Edits to a minibinder against a molybdopterin synthase subunit

The target is the molybdopterin synthase sulfur carrier subunit from Marispirochaeta.

Target sequence: MLQTDFELSFAGAFRMITKKRSTAVSIPLSGDVRDYERICNVVSGYVTDSIPYIILRDGQNLEELIKSGERIRSNDSLTVVPLILGG

Starting binder sequence: MSPAEKEARRAYLKLAIAHFEGLIREWHRLKKIKDGLGPNGGEYDFVDDDFLAQLQSFLKMFREQLAAVEAM

Backbone model:
């Protein structure tokens, strides 16, 4: 596992809930599909678990990127976006 | 798109529009509080022009999608 530094940004209602534009995150990541759950565990510390969300990197769904073999790299910026209709 | 799928998409887009209209109203309410606090308003730093621009961009996107659905 490698310590990875990234920015976690909040969109829409999550900016009001967190009262933050973004936060710096530093966690160990393994570079495999389990990293999505690790990032979601961090997100759960900032937003309520009752609001479903997706995480985007450069406008693309992060879960799909990780499943396709993409890795989170240092200086990545990830955006947490609430789903309006519980999707 | 089936008529049922079109109606479901219309209903979703109307809810999304109402949601973002509400967030923009809340942004303005918070901005008034932030401005009233002046230099002591640091906990409201998230209430900035970039955030308003994001909300307006989502609202514009949903309004355009609704207009496209209604034109079908």
């Amino acid at each position: 596992m490698l310590q990875t530094d990234f920015e976690l940004s909040f969109a829409g209602a999550f900016r009001m809930i967190t009262k933050k534009r973004s936060t710096a995150v530093s966690i160990p990541l393994s570079g495999d599909v389990r990293d999505y759950e690790r990032i979601c565990n961090v997100v759960s510390g900032y937003v309520t678990d009752s609001i479903p969300y997706i995480i985007l990197r450069d406008g693309q769904n992060l879960e799909e990127l990780i499943k396709s073999g993409e890795r989170i790299r240092s200086n990545d910026s990830l955006t947490v976006v609430p789903l309006i209709l519980g999707g | 798109m089936s008529p049922a799928e079109k109606e479901a998409r219309r209903a979703y887009l109307k809810l999304a529009i109402a949601h973002f209209e509400g967030l923009i109203r809340e942004w303005h309410r918070l901005k008034k509080i932030k401005d009233g606090l002046g230099p002591n308003g640091g906990e409201y730093d998230f209430v900035d022009d970039d955030f308003l621009a994001q909300l307006q961009s989502f609202l514009k996107m949903f309004r355009e999608q609704l207009a496209a659905v209604e034109a079908m």

However plausible they seem, all structures and binding effects described here are computed predictions, not measurements.

1. Glu43, in the binder's loop, only grazes target Lys19. In what direction, if any, would Glu43Val move predicted binding? Result: Downward, so the starting sequence remains the working design. The variant cannot be placed reliably on the target. So faint a contact hardly explains the loss, though valine may suit the loop's shape less well or forfeit a loose attraction to the lysine.

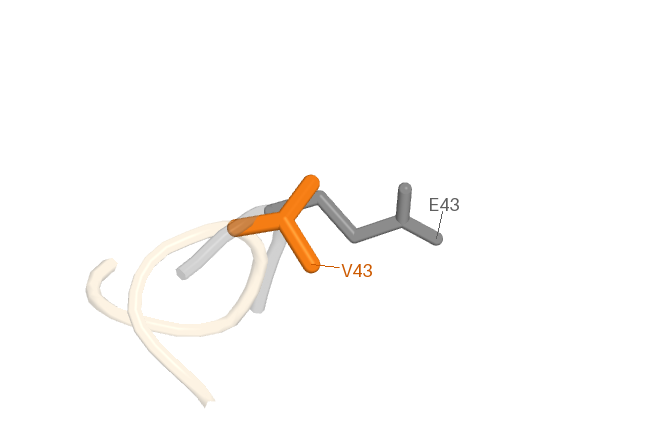
Glu43Val, with no target residue near enough to draw; close-ups show the old side chain in gray, the new one in orange and target residues in blue. Each close-up shows one of several predicted models, with close polar atoms joined by dashes; a bond that most other predictions lack is treated as absent in the text.

2. Binder loop residue Phe46 rests against target Arg15, Met16, Lys19 and Lys20. Does Phe46Trp weaken or strengthen the binder's modelled grip? Result: Strengthens it greatly, and the edit enters the working design. Trp46 keeps the same neighbours and adds a hydrogen bond from its backbone to target Arg15, although binder Asp50 loses its salt bridge to that arginine. The larger ring probably covers more of the methionine and the hydrocarbon stems of the basic side chains.

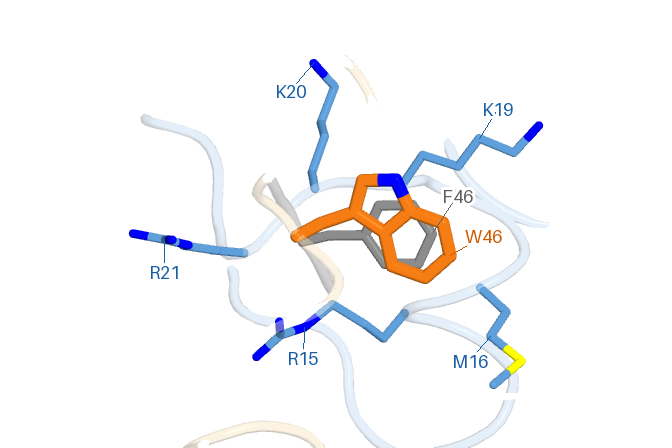
Phe46Trp beside target Arg15, Met16, Lys19, Lys20 and Arg21.

3. In the binder's first helix, Tyr12 lies against target Ile84 and Leu85, and His19 against Ile84. Would Tyr12Leu + His19Leu damage the interface? Result: Yes, predicted binding suffers, and the working design stands. Leu12 reaches only target Leu85, while Leu19 still meets Ile84. Binder Leu13 and Phe62 also settle on target Leu85, but binder Leu23 leaves target Gly12. Extra hydrophobic contact is apparently not enough, and neither edit can be blamed alone.

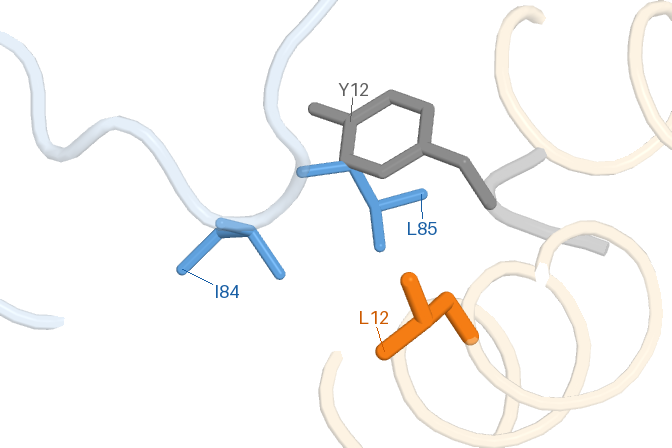
Tyr12Leu beside target Ile84 and Leu85.

4. On the same binder helix, Leu15 skims target Leu85 and Gly86, and Ala16 skims target Ile84. How does Leu15His + Ala16Arg affect recognition of the target? Result: Predicted recognition suffers, and neither edit is kept. His15 finds no lasting contact. Binder Arg16, Phe58 and Phe62 gather on target Ile84, which binder His19 no longer touches. More polar side chains may be a poor match for this greasy stretch of the target.

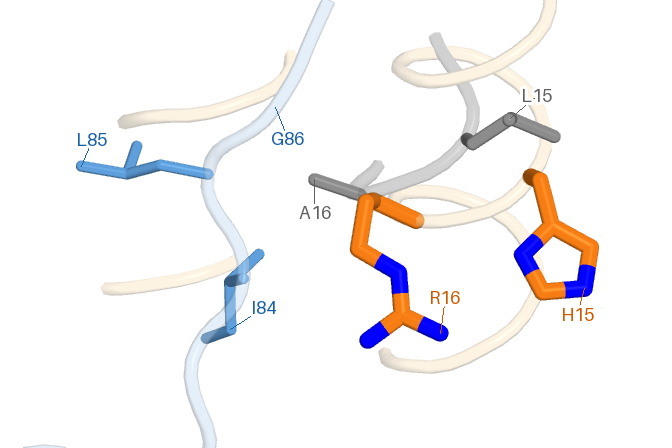
Leu15His + Ala16Arg near target Ile84, Leu85 and Gly86.

5. Binder His19 touches target Ile84, while Gln54, in the binder's second helix, lies on target Ala11 and hydrogen-bonds to the backbone of target Gly12. Does His19Leu + Gln54Ser make the binder stick better? Result: No, predicted binding is far worse, and the pair is dropped. No dependable bound arrangement emerges. Serine may be too short to reach the target backbone, but the loss of histidine could matter too.

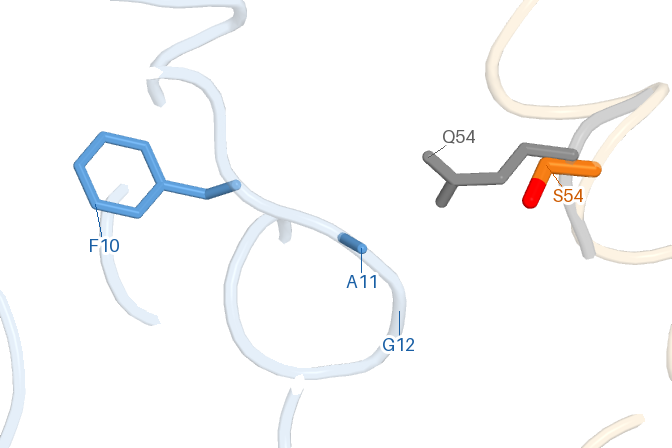
Gln54Ser near target Phe10, Ala11 and Gly12.

6. Binder Trp46 covers target Arg15, Met16, Lys19 and Lys20, and its backbone hydrogen-bonds to that arginine. Does Trp46Leu favour binding or disfavour it? Result: Strongly disfavours it in the prediction, so Trp46 stays. The binder's position becomes uncertain. With tryptophan ahead of both phenylalanine and leucine, this loop site seems to reward a broad aromatic surface.

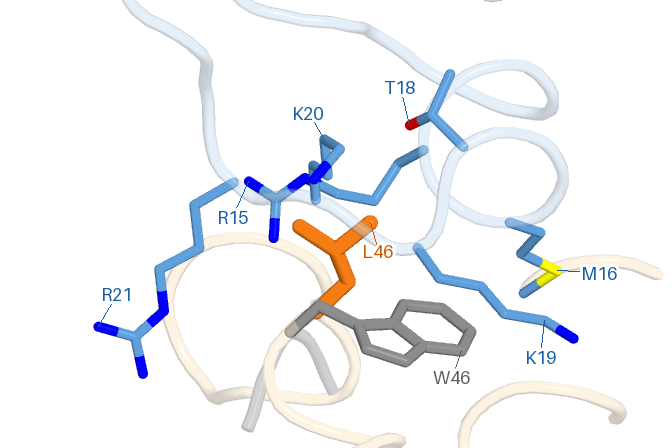
Trp46Leu, laid onto the earlier design's pose, with target Arg15, Met16, Lys19 and Lys20 among the residues drawn.

7. Binder His19 sits against Ile84 in a target loop. Which way, if at all, would His19Trp move predicted binding? Result: Sharply downward, and the working design keeps histidine. The modelled complex is too uncertain to supply new contacts. Tryptophan's fused rings may be too bulky for the space that histidine occupies.

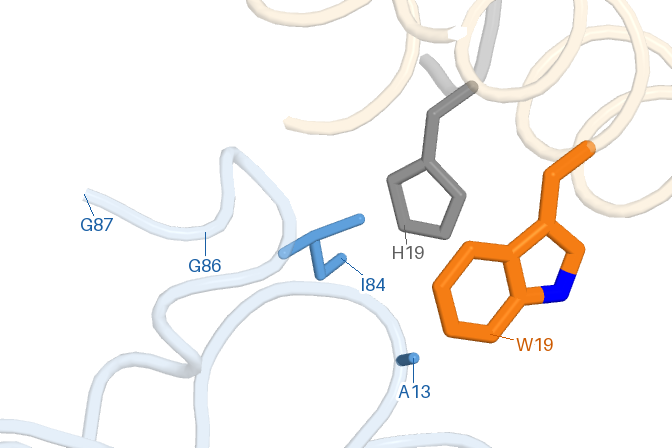
His19Trp near target Ala13, Ile84, Gly86 and Gly87.

8. Phe51, in the binder's second helix, nestles against target Gly12, Arg15 and Met16, while binder His19 meets target Ile84. Does His19Met + Phe51Ser weaken or strengthen the expected grip? Result: Weakens it severely, and both edits are set aside. No trustworthy placement is found. Glycine has no side chain and leaves a surface that a ring can cover, so serine plausibly opens a gap, although its effect cannot be separated from that of Met19.

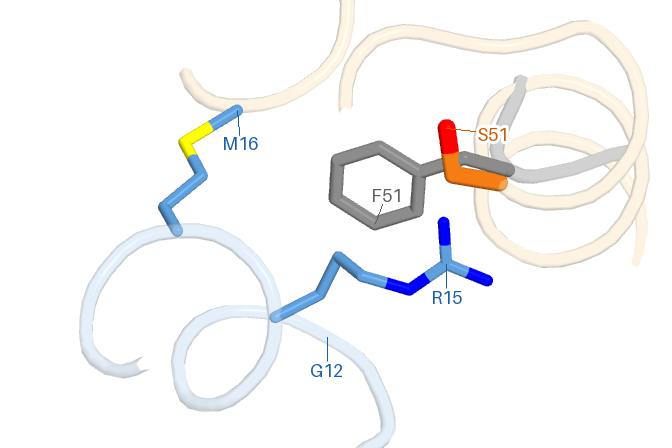
Phe51Ser, laid onto the earlier design's pose, with target Gly12, Arg15 and Met16.

9. Binder Tyr12 contacts target Ile84 and Leu85, and binder Phe51 contacts target Gly12, Arg15 and Met16. Does Tyr12Lys + Phe51Asn harm the interface? Result: Yes, binding is predicted to suffer badly, leaving the working design unchanged. Where this variant would sit is unclear. Trading both rings for charged or polar side chains probably removes nonpolar packing at separate parts of the interface.

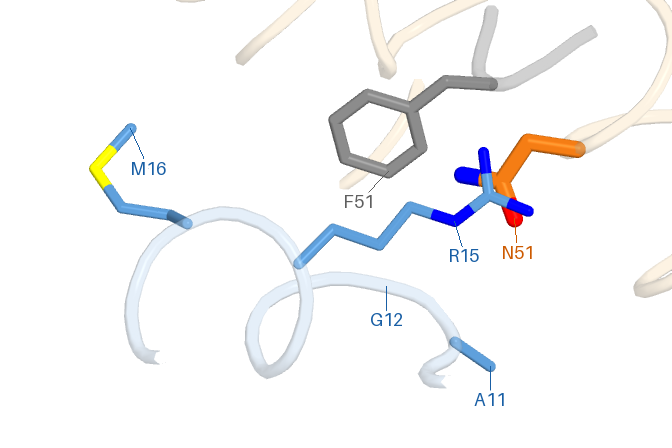
Phe51Asn near target Ala11, Gly12, Arg15 and Met16.

10. Binder Tyr12 leans on target Ile84 and Leu85. What does Tyr12Ile do to recognition of the target? Result: Predicted recognition improves, and Ile12 joins Trp46 in the working design. The binder shifts, bringing Ile12 onto target Leu83. Binder Arg9 gains a salt bridge with target Glu64, and binder His19 touches target Ala13 and hydrogen-bonds to its backbone. Some contacts go, including the backbone bond from binder Trp46 to target Arg15. The compact branched side chain may allow a better overall seating.

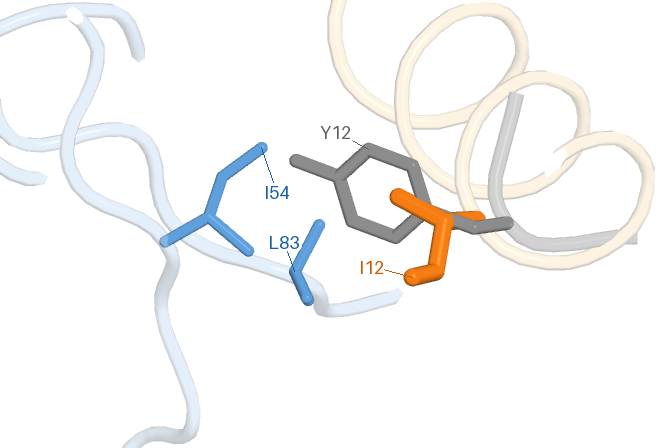
Tyr12Ile, with the old binder laid onto the new pose, near target Ile54 and Leu83.

11. Binder Phe51 still lies across target Gly12, Arg15 and Met16. Would Phe51Tyr help the binder stick? Result: No, it makes computed binding much worse and is not adopted. Of those partners Tyr51 retains only Arg15, while binder Ile12 picks up target Ile54. In these surroundings, the added hydroxyl seems to pull the ring out of its seat.

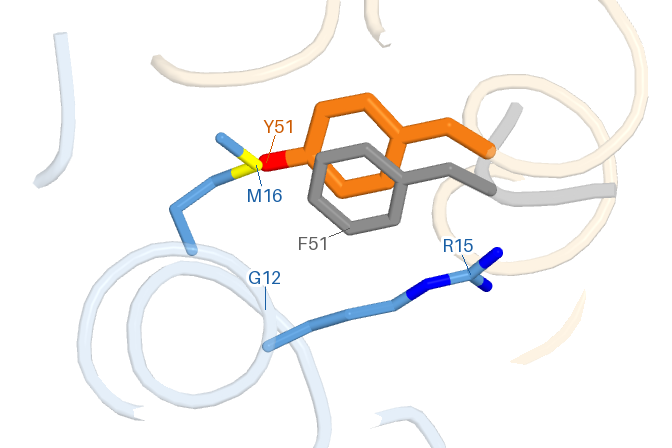
Phe51Tyr beside target Gly12, Arg15 and Met16.

12. Phe20, in the binder's first helix, now touches target Ala11, Gly12 and Val81, and Asp50, in its second, forms salt bridges with target Arg15 and Arg21. Is Phe20Met + Asp50Ala expected to favour or disfavour binding? Result: Disfavour it, so the working design holds. Met20 merely brushes target Ile84, and Ala50 has no stable partner. The binder moves, losing its Arg9 link to target Glu64 and its His19 links to target Ala13. Lost ring packing, lost charge pairing or both could be responsible.

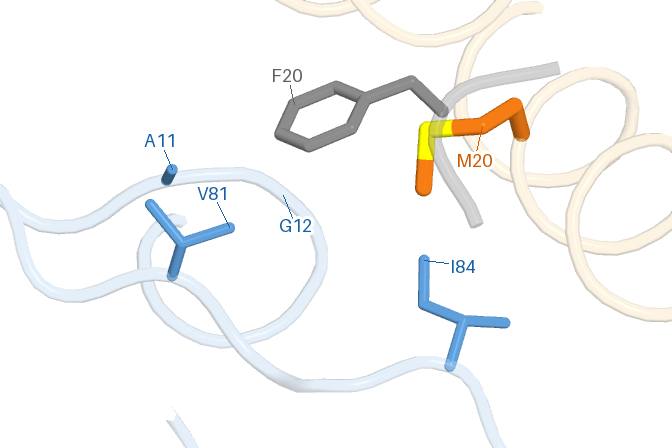
Phe20Met near target Ala11, Gly12, Val81 and Ile84.

13. With Ile12 in place, binder His19 hydrogen-bonds to the backbones of target Ala13 and Ile84, and touches both along with target Pro82. In what direction would His19Trp move predicted binding here? Result: Far downward, and His19 is retained. Trp19 touches target Ala13 and Ile84 without the hydrogen bonds, and the shifted binder lifts its Phe20 off target Gly12 and Val81. Histidine's small polar ring appears to fit where the bigger one cannot.

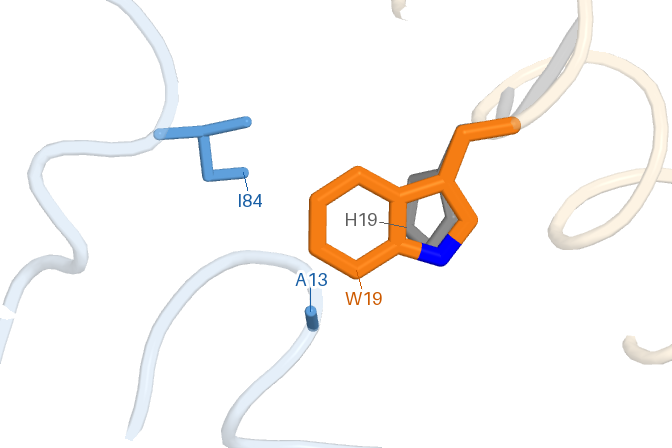
His19Trp, with the old binder laid onto the new pose, beside target Ala13 and Ile84.

14. Binder Gln54 hydrogen-bonds to the backbones of target Phe10 and Gly12 and rests on target Ala11. Does Gln54Asp loosen or tighten the modelled grip? Result: Loosens it greatly, so Gln54 remains. No reliable complex is obtained. Aspartate is shorter, charged and normally unable to donate a side-chain hydrogen bond. A need for glutamine's reach and amide group would explain this and also fit the serine variant in trial 5.

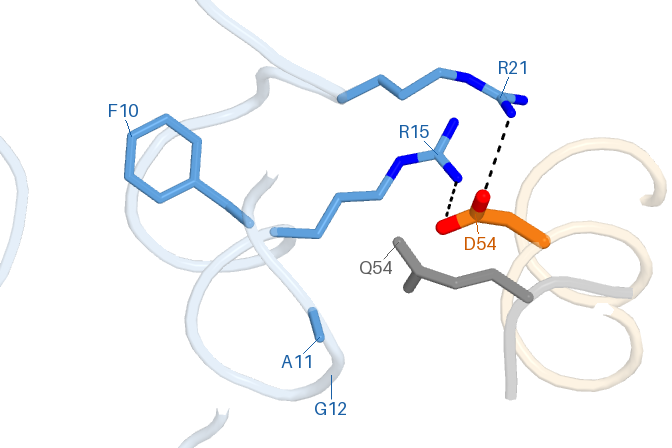
Gln54Asp near target Phe10, Ala11, Gly12, Arg15 and Arg21.

15. Binder Leu15 meets target Leu85, and Phe58, in the binder's second helix, meets target Ala11 and Thr79. Would Leu15Tyr + Phe58Glu damage the interface? Result: Yes, predicted binding suffers heavily, and neither edit carries forward. Tyr15 lands on target Ile84, Glu58 makes no persistent contact, and the binder shifts, breaking its Arg9 salt bridge to target Glu64 and its His19 contacts with target Ala13. A charge facing a largely nonpolar surface may be costly, as may the bulkier tyrosine.

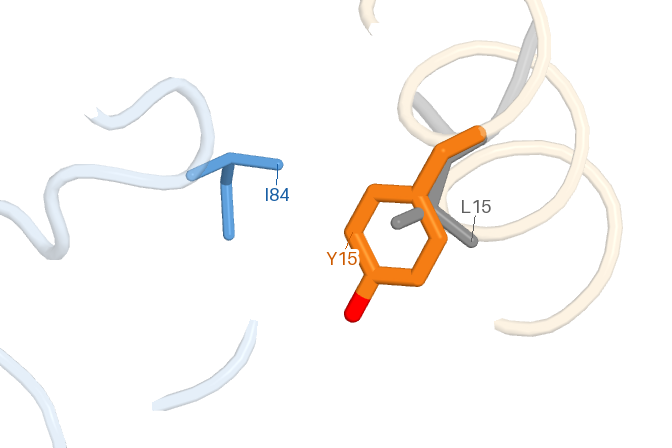
Leu15Tyr, with the old binder laid onto the new pose, beside target Ile84.

16. Binder Phe20 contacts target Ala11, Gly12 and Val81, while binder Phe51 contacts target Gly12, Arg15 and Met16. How does recognition respond to Phe20Tyr + Phe51Tyr? Result: It is predicted to improve, and both edits enter the working design. Tyr20 only grazes target Gly12, but Tyr51 keeps the old ring's partners and hydrogen-bonds to that glycine's backbone. The binder resettles with its Ile12 on target Leu85 and its Glu26 and Leu30 on target Met16, giving up its Arg9 salt bridge and its His19 contacts with target Ala13. Since Phe51Tyr alone fares poorly in trial 11, Tyr20 seems to permit a seating that the Tyr51 hydroxyl can use.

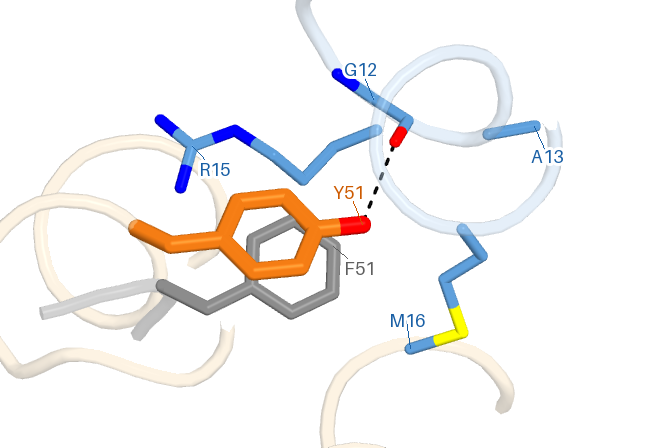
Phe51Tyr with target Gly12, Ala13, Arg15 and Met16.

17. Binder Tyr51 covers target Gly12, Arg15 and Met16 and bonds to the glycine's backbone. Does Tyr51Gly make the binder stick better? Result: No, predicted binding worsens, and Tyr51 is kept. Gly51 scarcely reaches target Arg15, and binder His19, Leu23 and Leu30 lose contacts. Binder Tyr20 moves onto target Gly12 and hydrogen-bonds to the backbone of target Ala13, perhaps making up in part for the missing ring.

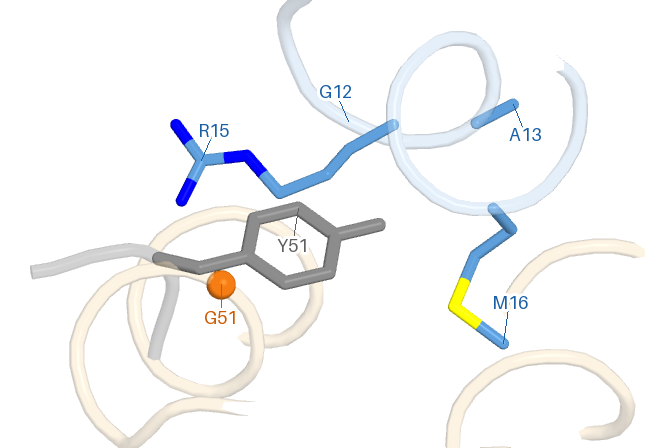
Tyr51Gly near target Gly12, Ala13, Arg15 and Met16.

18. In the binder's first helix, His19 rests on target Ile84 and Trp27 lightly brushes target Met16. Does His19Ile + Trp27Gln favour or disfavour modelled binding? Result: Strongly disfavours it, and the working design is unchanged. Ile19 has no settled contact. Gln27 lies against target Met16, but binder Leu30 and Tyr51 stop packing there. New hydrogen bonds from binder Tyr20 and Tyr51 to the target backbone apparently cannot offset the lost packing, for which either edit may be responsible.

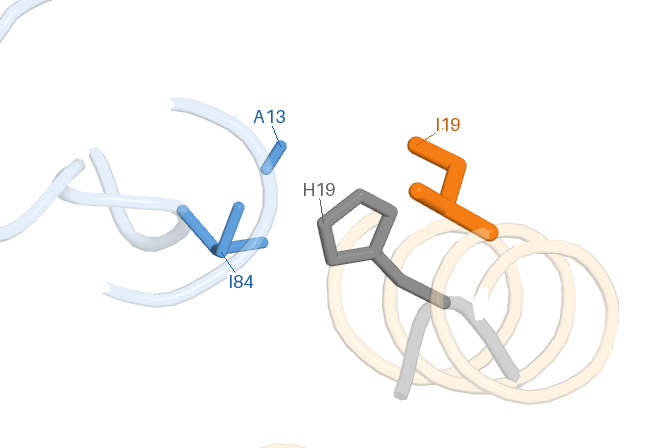
His19Ile near target Ala13 and Ile84.

19. Binder Phe58 now presses against Val81 in a target strand. In what direction, if any, would Phe58Leu move predicted binding? Result: Downward, so Phe58 stays. Leu58 keeps no regular contact with the target. Leucine is hydrophobic too, which suggests that the ring's reach matters as well as its nonpolar character.

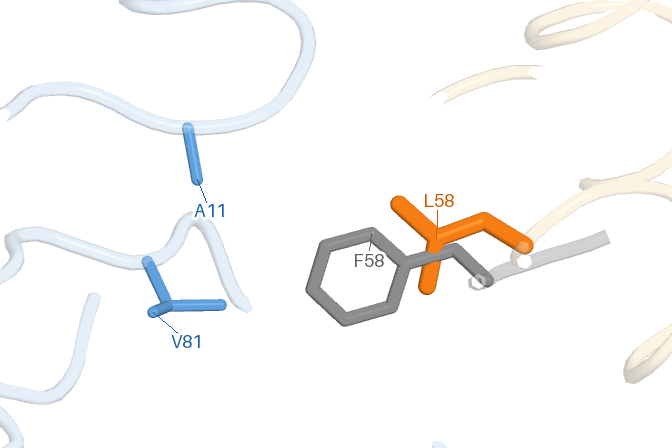
Phe58Leu near target Ala11 and Val81.

The best design in the series carries Tyr12Ile + Phe20Tyr + Phe46Trp + Phe51Tyr. Its predicted binding is far better than that of the start, and its interface is modelled with confidence.

Final binder sequence: MSPAEKEARRAILKLAIAHYEGLIREWHRLKKIKDGLGPNGGEYDWVDDDYLAQLQSFLKMFREQLAAVEAM

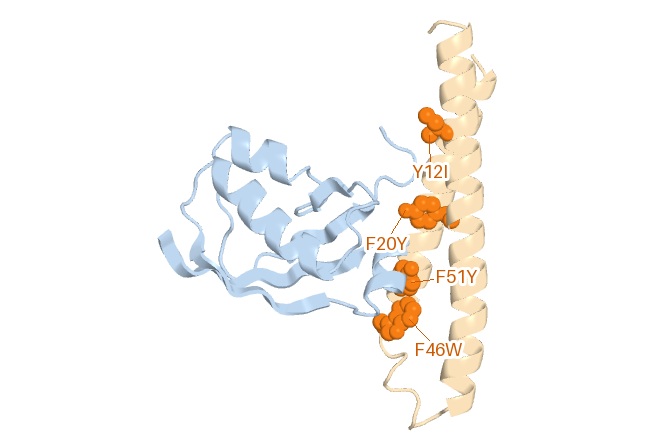
The whole final complex, with the target in pale blue, the binder in pale orange and the side chains that differ from the start as orange spheres.

The predictions favour aromatic cover for the target surface around Gly12, Arg15 and Met16. Tryptophan does best of the residues tried at binder position 46, and position 51 prefers a ring, with tyrosine helping only alongside binder Tyr20. Binder Leu23, Glu26 and Leu30 complete the packing around target Met16, while binder Asp48 supplies a negative charge for target Arg15 and Arg21, although none of these binder positions is tested by an edit.

Elsewhere on the binder, the predictions favour glutamine at 54 to reach the target backbone, phenylalanine at 58 to reach target Val81, histidine at 19 beside target Ile84, and the aliphatic Ile12 and Leu15 against target Leu85. They argue against leucine at binder position 46 or 58, glycine at 51, aspartate at 54 and tryptophan at 19. Other replacements for His19, and small polar residues at 51, also fare poorly, but appear only in combined edits. Because the modelled binder can shift on this target, each side chain is best judged together with its neighbours.